# Editing a nanobody against a putative pterin-4-alpha-carbinolamine dehydratase

The target is a putative pterin-4-alpha-carbinolamine dehydratase from Chloroflexota.

Target sequence: MSLLNKDCVKTRAETPKLQDTEIKELLKETPCWTISHETKIPHLIREFEFSDFASSLEFVNQVGVDSDKQDHHPKIVLEWGLVRVEWWTHSIGGLHINDFIMAFRCDRIYE

Starting nanobody, numbered sequentially rather than by an antibody scheme: EVQLVESGGGVVQPGGSLRLSCVASRIDISIYRMAWYRQTPGNQRDWLATIFLFGDTEYADSVKGRFTVSRDNAKNTVYLQMNSLRPEDTALYYCRDDFEDYWGQGTLVTVSS

The two are predicted to dock like this:
């Protein structure tokens, strides 16, 4: 399955979380991302490197604009030359296809 | 608005076969789990089968080995192949998306001699 040109979908509290087998397959579309279990809720995480703060900030702004358009928002940590982006779906307390769609879109923005 | 339209129902003799189709519009089924349910008069909807994002399937015990769910993402369509039909399979058959809980109108299957 390709995540190219996919838009985020609506979710509700009863929306099922992704199964582990689905997560394993979706990670093939976002190979630079990892699953963090540091909290009770797994997060899909990637760190992006940049040559300076200005380019890091521009990337954050582009991700922010796209997040508003897709109505799905990440945790972003911005440092000089480094941006960490974390995706998870708050309403279901876990990972959803939207998290992988947005991770793929971040990768496209970074290219 | 999202629409799921079931078709392919009809009258068939016991032991016969039918193929049901569910055509989706304004929804991209490639990013949804899709499911089939059926309902008899006076009863609640019974889950029959689910097809997951990457083609894995699950079936209710009552239909295992007789029913096969499949999808064609390019046609935005889900199928239910029903073989070895029995009178107890008579019902209104629905498809459903798993994320937004949207239902079609259903297609009637009648299994009788």

All structures and outcomes here are computed predictions, and none has been measured in an experiment.

## The CDR2 side of the interface

With lysine in place of Leu53, does the binder still hold onto the target as well as before? This CDR2 leucine rests against the target's Met1 and Glu22. No, it is predicted to hold on far less well, and no reliable bound arrangement emerges. Lysine might seem a good partner for the glutamate, but the cost of burying a charge probably outweighs any attraction.

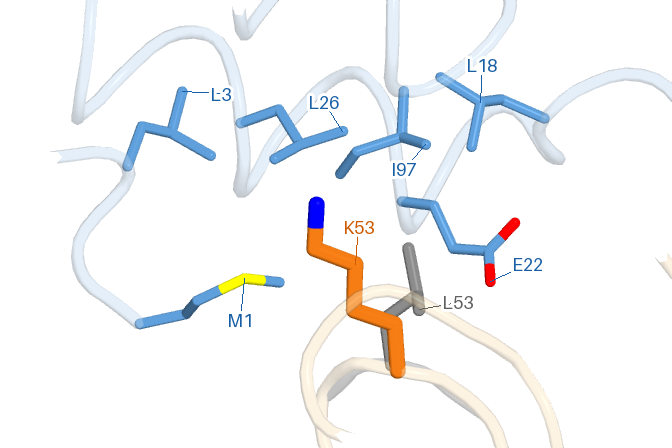
Lysine (orange) in place of Leu53 (gray), overlaid on the earlier pose, with target Met1, Glu22, Leu26 and Ile97 (blue). The close-ups each come from a single predicted structure, whose polar contacts are dashed; only those that persist from model to model count as bonds in the text.

Does valine in place of Phe52 give better affinity than the running best, still the starting design? The CDR2 ring lies against the target's Gln19. No, predicted affinity is poorer, and the variant cannot be placed with confidence. Valine may be too short to cover the glutamine as a ring does.

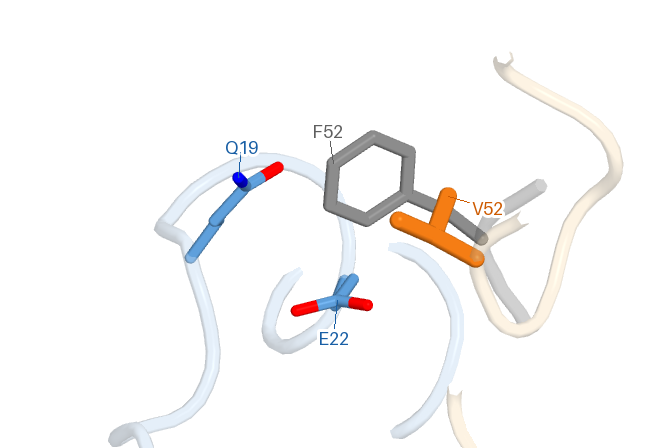
Valine in place of Phe52, with target Gln19 and Glu22.

Say the binder carries tyrosine in place of Phe54: gain, loss, or no real change in binding? This CDR2 phenylalanine contacts the target's Met1 and its helix residues Glu22, Glu25 and Leu26. A large loss is predicted, with no dependable pose. The edit adds only a hydroxyl, which suggests that the ring's tip has little room or no suitable polar partner.

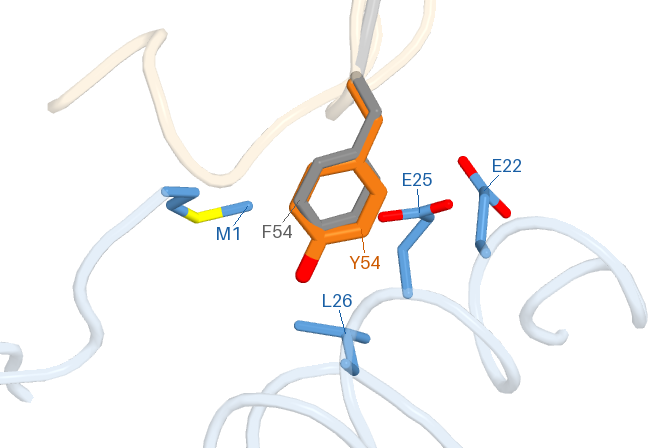
Tyrosine in place of Phe54, overlaid on the earlier pose, with target Met1, Glu22, Glu25 and Leu26.

## Charged contacts in CDR1

Would you expect methionine in place of Asp28 to loosen the binder's hold? The aspartate, in CDR1, forms a salt bridge with the target's Lys6. Yes, the modelled hold loosens greatly, and the binder's position becomes uncertain. A neutral methionine cannot keep the charge pair, which may anchor this loop.

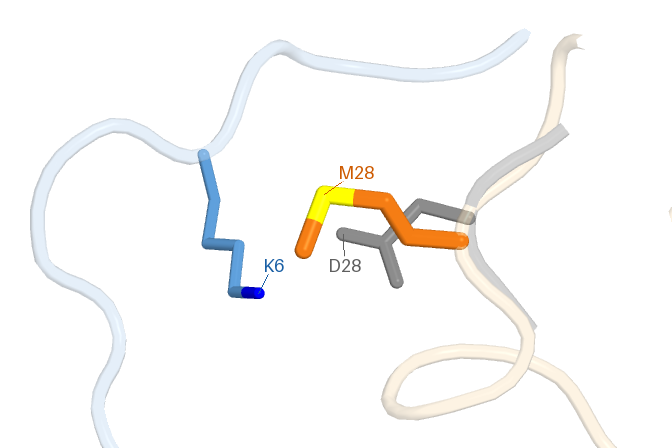
Methionine in place of Asp28, overlaid on the earlier pose, with target Lys6.

Does glutamine in place of Arg33 make the binder stickier? This CDR1 arginine forms a salt bridge with target Glu22 and a hydrogen bond to the backbone of target Lys17. No, it is predicted to be about equally sticky, so the starting design remains the running best. Gln33 touches target Pro16 and hydrogen-bonds to Glu22, while the binder's Phe99 gains a backbone hydrogen bond to target Arg12. A neutral partner for the glutamate apparently suffices.

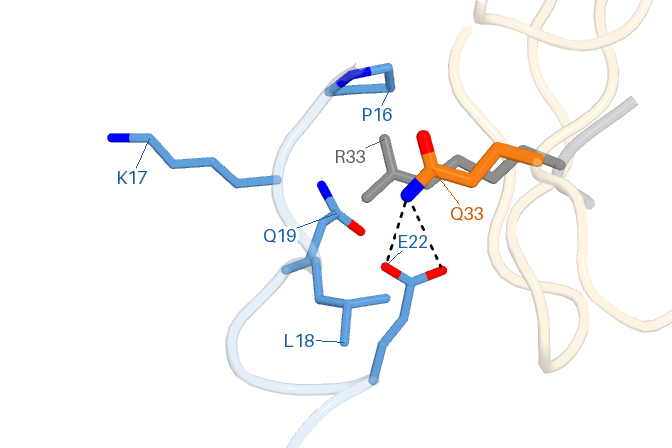
Glutamine in place of Arg33, with target Pro16, Lys17 and Glu22.

## CDR3 and its neighbours

Does the binder hold on as well with histidine in place of Arg33, arginine in place of Phe99 and serine in place of Glu100? Arg33 bonds to target Lys17 and Glu22. In CDR3, Phe99 lies among target Thr15, Pro16, His96 and Ile97, with a backbone hydrogen bond to Thr15, and Glu100 touches target Lys10. Yes, the predicted hold is even better, and this design becomes the running best.

His33 contacts target Pro16 and Glu22, hydrogen-bonding to the latter. Arg99 touches target Thr15 and hydrogen-bonds to His96, while Ser100 has no lasting contact. This design alone cannot show which edit helps.

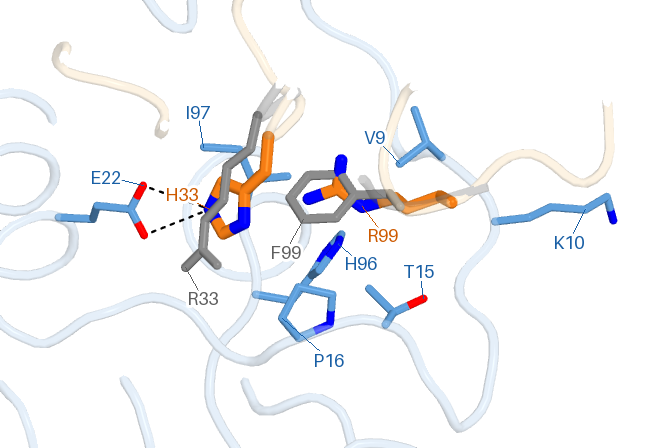
Arginine in place of Phe99 and histidine in place of Arg33, with target Thr15, Pro16, Glu22 and His96.

Does phenylalanine in place of Arg99 give better affinity than the running best has? The arginine touches target Thr15 and His96 and hydrogen-bonds to that histidine. Yes, computed affinity is better, and the edit is carried forward. The restored ring only grazes target Lys10, Arg12 and Thr15 in this model, so its contacts do not explain the gain. Removing a positive charge near those basic target residues may help.

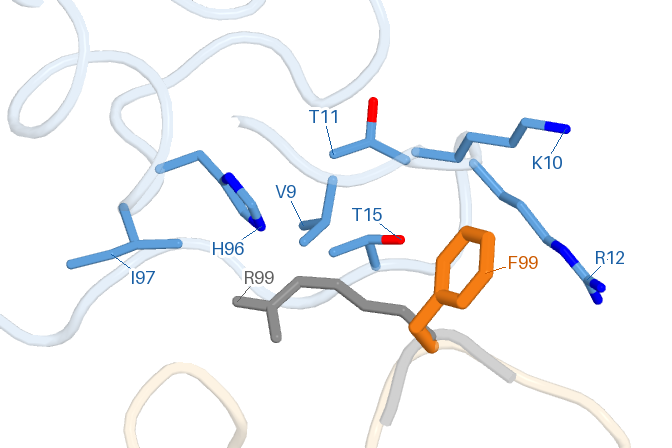
Phenylalanine in place of Arg99, with target Lys10, Arg12, Thr15 and His96.

Suppose CDR2 has tyrosine in place of Phe52: gain, loss, or no real change? In the running best, the phenylalanine contacts target Gln19 and Glu22. No real change in binding is predicted, and Phe52 stays. Tyrosine meets the same residues. Taken with the valine result, this suggests that position 52 benefits from a ring and, unlike position 54, can accommodate a hydroxyl.

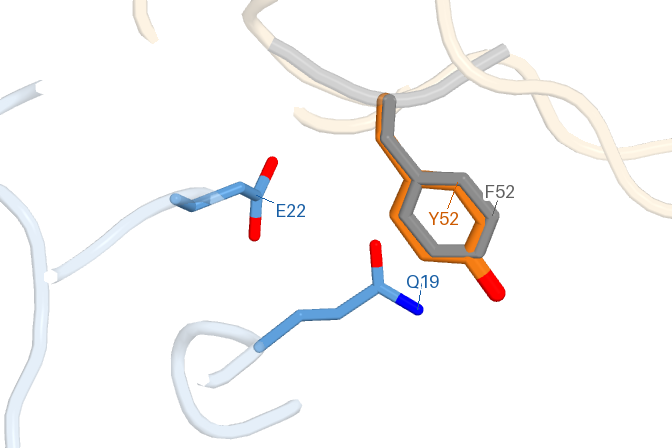
Tyrosine in place of Phe52, with target Gln19 and Glu22.

Would you expect glutamate in place of Ser100 to loosen the hold? The CDR3 serine only brushes target Arg12. No, the predicted hold tightens, and the edit is kept. Glu100 lies against target Val9 and Lys10 and hydrogen-bonds to the Lys10 backbone. The binder's Phe99 regains target Ile97 and its backbone bond to Thr15, and binder Asp101 settles against target Arg12, although binder His33 loses target Pro16. The longer, acidic side chain probably helps seat CDR3 on this basic loop.

The running best now differs from the start only by His33, which isolates that edit as a predicted improvement.

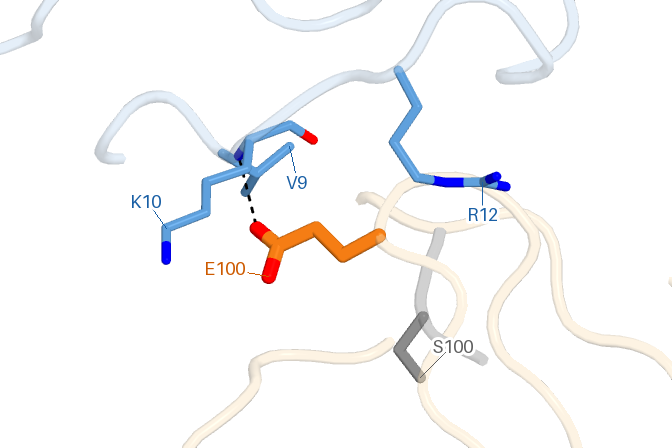
Glutamate in place of Ser100, with target Val9, Lys10 and Arg12.

Is the binder stickier with glutamine in place of Phe99, tyrosine in place of Glu100 and tryptophan in place of Asp101? Phe99 contacts target Val9, Thr15, Pro16, His96 and Ile97, Glu100 holds target Val9 and Lys10, and Asp101 forms a salt bridge with target Arg12. No, it is predicted to be far less sticky.

Gln99 touches target Val9 and hydrogen-bonds to Thr15 and His96, Tyr100 hardly reaches target Arg12, and Trp101 lies on target Arg12 and Glu14. Losing the ring at 99 and both acids plausibly hurts, but their shares cannot be separated.

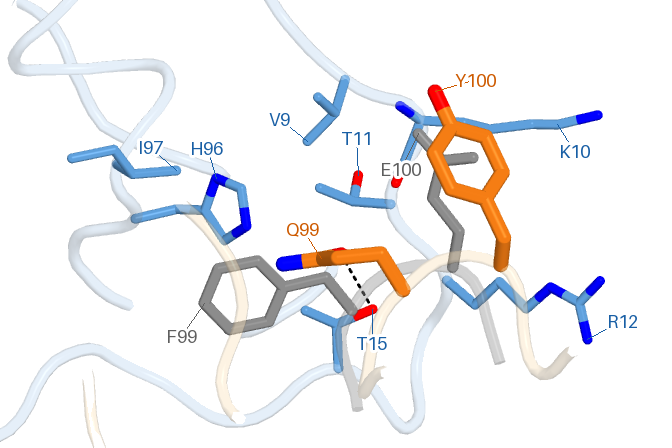
Glutamine in place of Phe99 and tyrosine in place of Glu100, with target Val9, Lys10, Arg12, Thr15 and His96.

## CDR1 and CDR2 around the target's N-terminus

Does the binder hold on as well with leucine in place of Asp28, serine in place of Phe54 and leucine in place of Asp56? Asp28 pairs with target Lys6, Phe54 covers target Met1, Glu22, Glu25 and Leu26, and Asp56 in CDR2 just skims target Gln19 and Thr21. No, the predicted hold is far weaker, and no convincing complex results. Other single edits at 28 and 54 are each costly, making those positions likely contributors, while the effect at 56 is unknown.

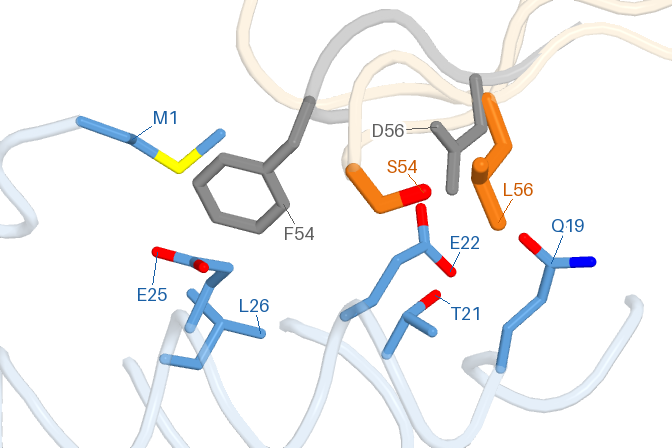
Serine in place of Phe54 and leucine in place of Asp56, overlaid on the earlier pose, with target Met1, Gln19, Thr21, Glu22 and Leu26.

With His33 now in the binder, does lysine in place of Leu53 give better affinity? The leucine contacts target Met1 and Glu22, with a backbone hydrogen bond to Glu22. No, predicted affinity is far poorer, again without a trustworthy pose. The same result with arginine or histidine at 33 suggests that the trouble lies in the lysine's own surroundings.

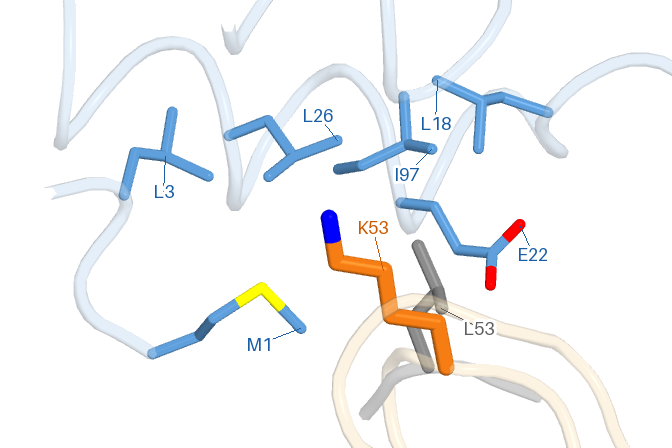
Lysine in place of Leu53, overlaid on the earlier pose, with target Met1, Leu18, Glu22 and Ile97.

Say CDR1 carries serine in place of Tyr32: gain, loss, or no real change? The tyrosine leans on target Val9. A gain in binding is predicted, and this design becomes the running best. Ser32 makes no persistent target contact. Packing is also lost between binder Phe52 and target Glu22, binder Asp98 and target Pro16, and binder Glu100 and target Lys10. The contacts do not account for the gain, though a smaller residue might let the loops settle more easily.

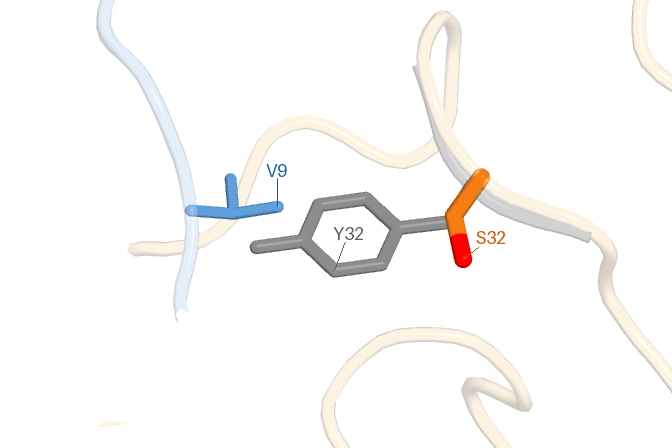
Serine in place of Tyr32, with target Val9.

Would you expect phenylalanine in place of Ser30 to loosen the hold? This CDR1 serine makes only glancing contact with target Met1 and Lys6. Yes, the modelled hold loosens. The ring rests on target Met1, but the binder's Phe99 loses its packing against target Thr15. Added bulk here may shift the binder at the expense of CDR3.

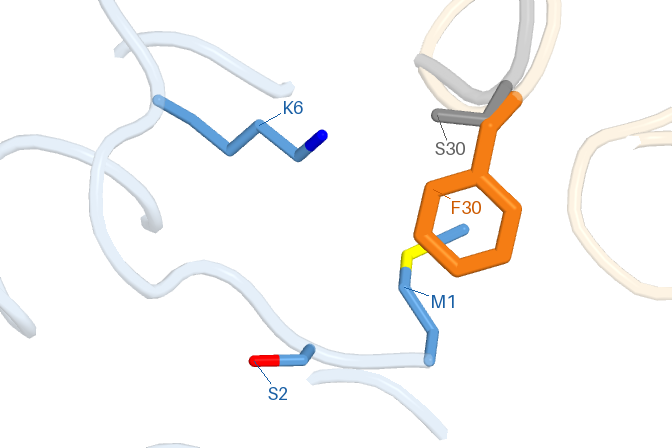
Phenylalanine in place of Ser30, with target Met1, Ser2 and Lys6.

Does serine in place of Leu53 make the binder stickier? The leucine still sits against target Met1 and Glu22. No, the design is predicted to be far less sticky, with no well-defined bound position. Since a small polar residue fails here as a long charged one does, the site probably needs leucine's hydrophobic bulk.

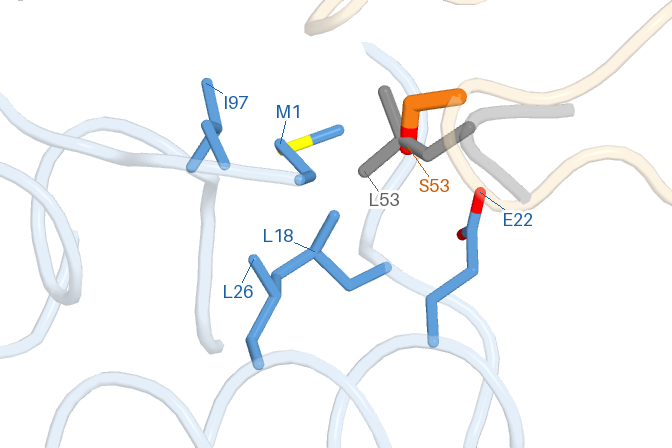
Serine in place of Leu53, overlaid on the earlier pose, with target Met1, Leu18, Glu22, Leu26 and Ile97.

## Around the target's Ile97 and along the rim

Does isoleucine in place of Phe99 give better affinity than the running best has? The CDR3 ring spans target Thr15, Pro16, His96 and Ile97. No, computed affinity is poorer. Isoleucine keeps the packing and backbone bond at Thr15 but loses the other partners. Binder Phe52 regains target Glu22 and binder Asp98 adds a backbone hydrogen bond to target Arg12, without making up the difference. Hydrophobicity alone seems insufficient without the ring's reach.

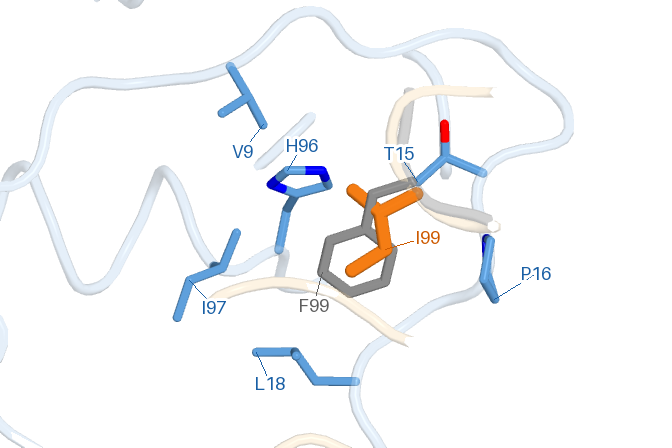
Isoleucine in place of Phe99, with target Thr15, Pro16, His96 and Ile97.

Suppose the binder has arginine in place of Ser30: gain, loss, or no real change? The serine lies at the fringe of target Met1 and Lys6. A loss of binding is predicted. Arg30 brings a positive charge close to target Lys6, so repulsion is a likely cause. Given the phenylalanine result, size may matter too.

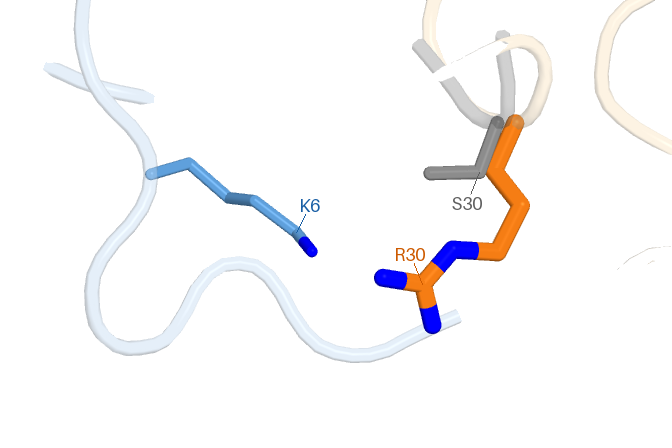
Arginine in place of Ser30, with target Lys6.

Would you expect lysine in place of Glu58 to loosen the hold? This CDR2 glutamate scarcely reaches target Gln19. No, the predicted hold is about unchanged, and Glu58 stays. Lysine makes equally faint contact, and binder Phe52 regains target Glu22. Position 58 appears too peripheral for its charge to matter much.

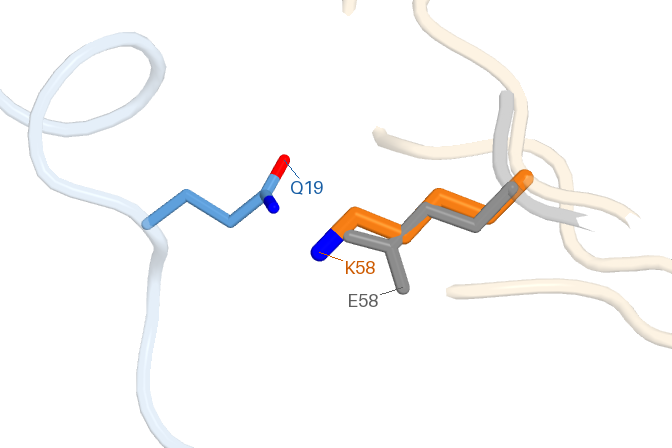
Lysine in place of Glu58, with target Gln19.

Does tryptophan in place of Ile31 make the binder stickier? This CDR1 isoleucine fits against target Lys6 and Ile97. No, the design is predicted to be far less sticky. Tryptophan keeps those partners and adds target Met1, Ser2 and Leu3, while binder Asp98 regains target Pro16. However, binder Leu53 trades target Met1 for Ile97, binder Asp28 loses its salt bridge, and binder Phe99 loses its backbone bond to target Thr15. The large ring seems to gain its contacts by displacing more useful ones.

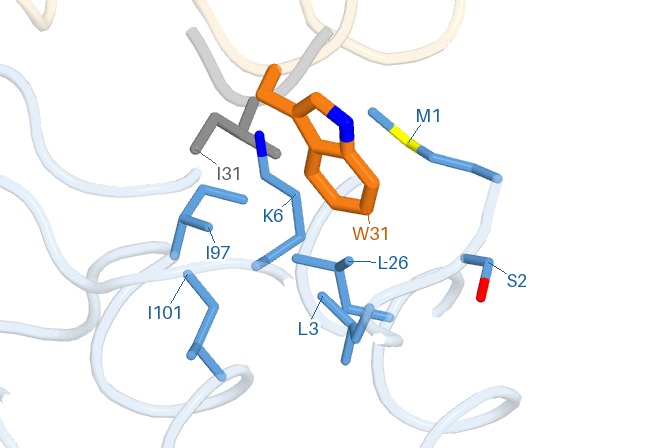
Tryptophan in place of Ile31, with target Met1, Ser2, Leu3, Lys6 and Ile97.

## The interface as a whole

The best design overall carries serine in place of Tyr32 and histidine in place of Arg33, and is predicted to bind far better than the start.

Its sequence: EVQLVESGGGVVQPGGSLRLSCVASRIDISISHMAWYRQTPGNQRDWLATIFLFGDTEYADSVKGRFTVSRDNAKNTVYLQMNSLRPEDTALYYCRDDFEDYWGQGTLVTVSS

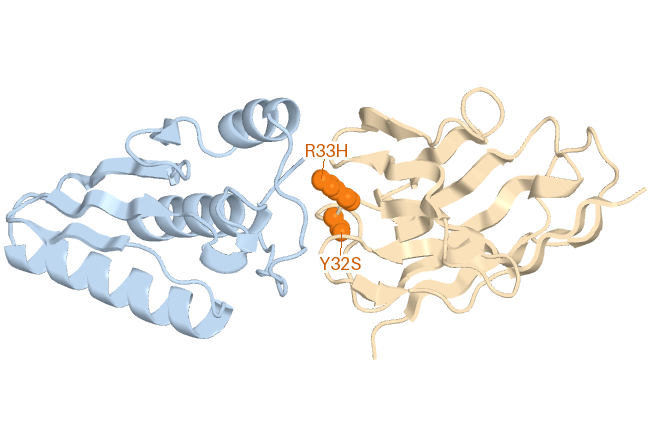
The final complex, with the target pale blue, the binder pale orange and the changed side chains, Ser32 and His33, as orange spheres.

The predictions favor a binder with closely fitted hydrophobic side chains. Its Leu53 and Phe54 meet the target's Met1 and the helix bearing Glu22, its Ile31 meets target Lys6 and Ile97, and its Phe99 spans target Thr15, Pro16, His96 and Ile97. Binder position 52 does well with either phenylalanine or tyrosine against target Gln19.

They also favor acids facing the target's basic loop from Lys6 to Arg12: the binder's Asp28, Glu100 and possibly Asp101, which is never edited alone. At binder position 33, histidine is the best partner tried for target Glu22. Serine is preferred at 30 and 32, while 58 accepts either charge.

The edits to avoid, by these predictions, are polar or charged residues at 53, a hydroxyl at 54, branched aliphatic residues in place of the rings at 52 and 99, loss of the acid at 28, extra bulk at 30 or 31, and positive charge at 30 or 99.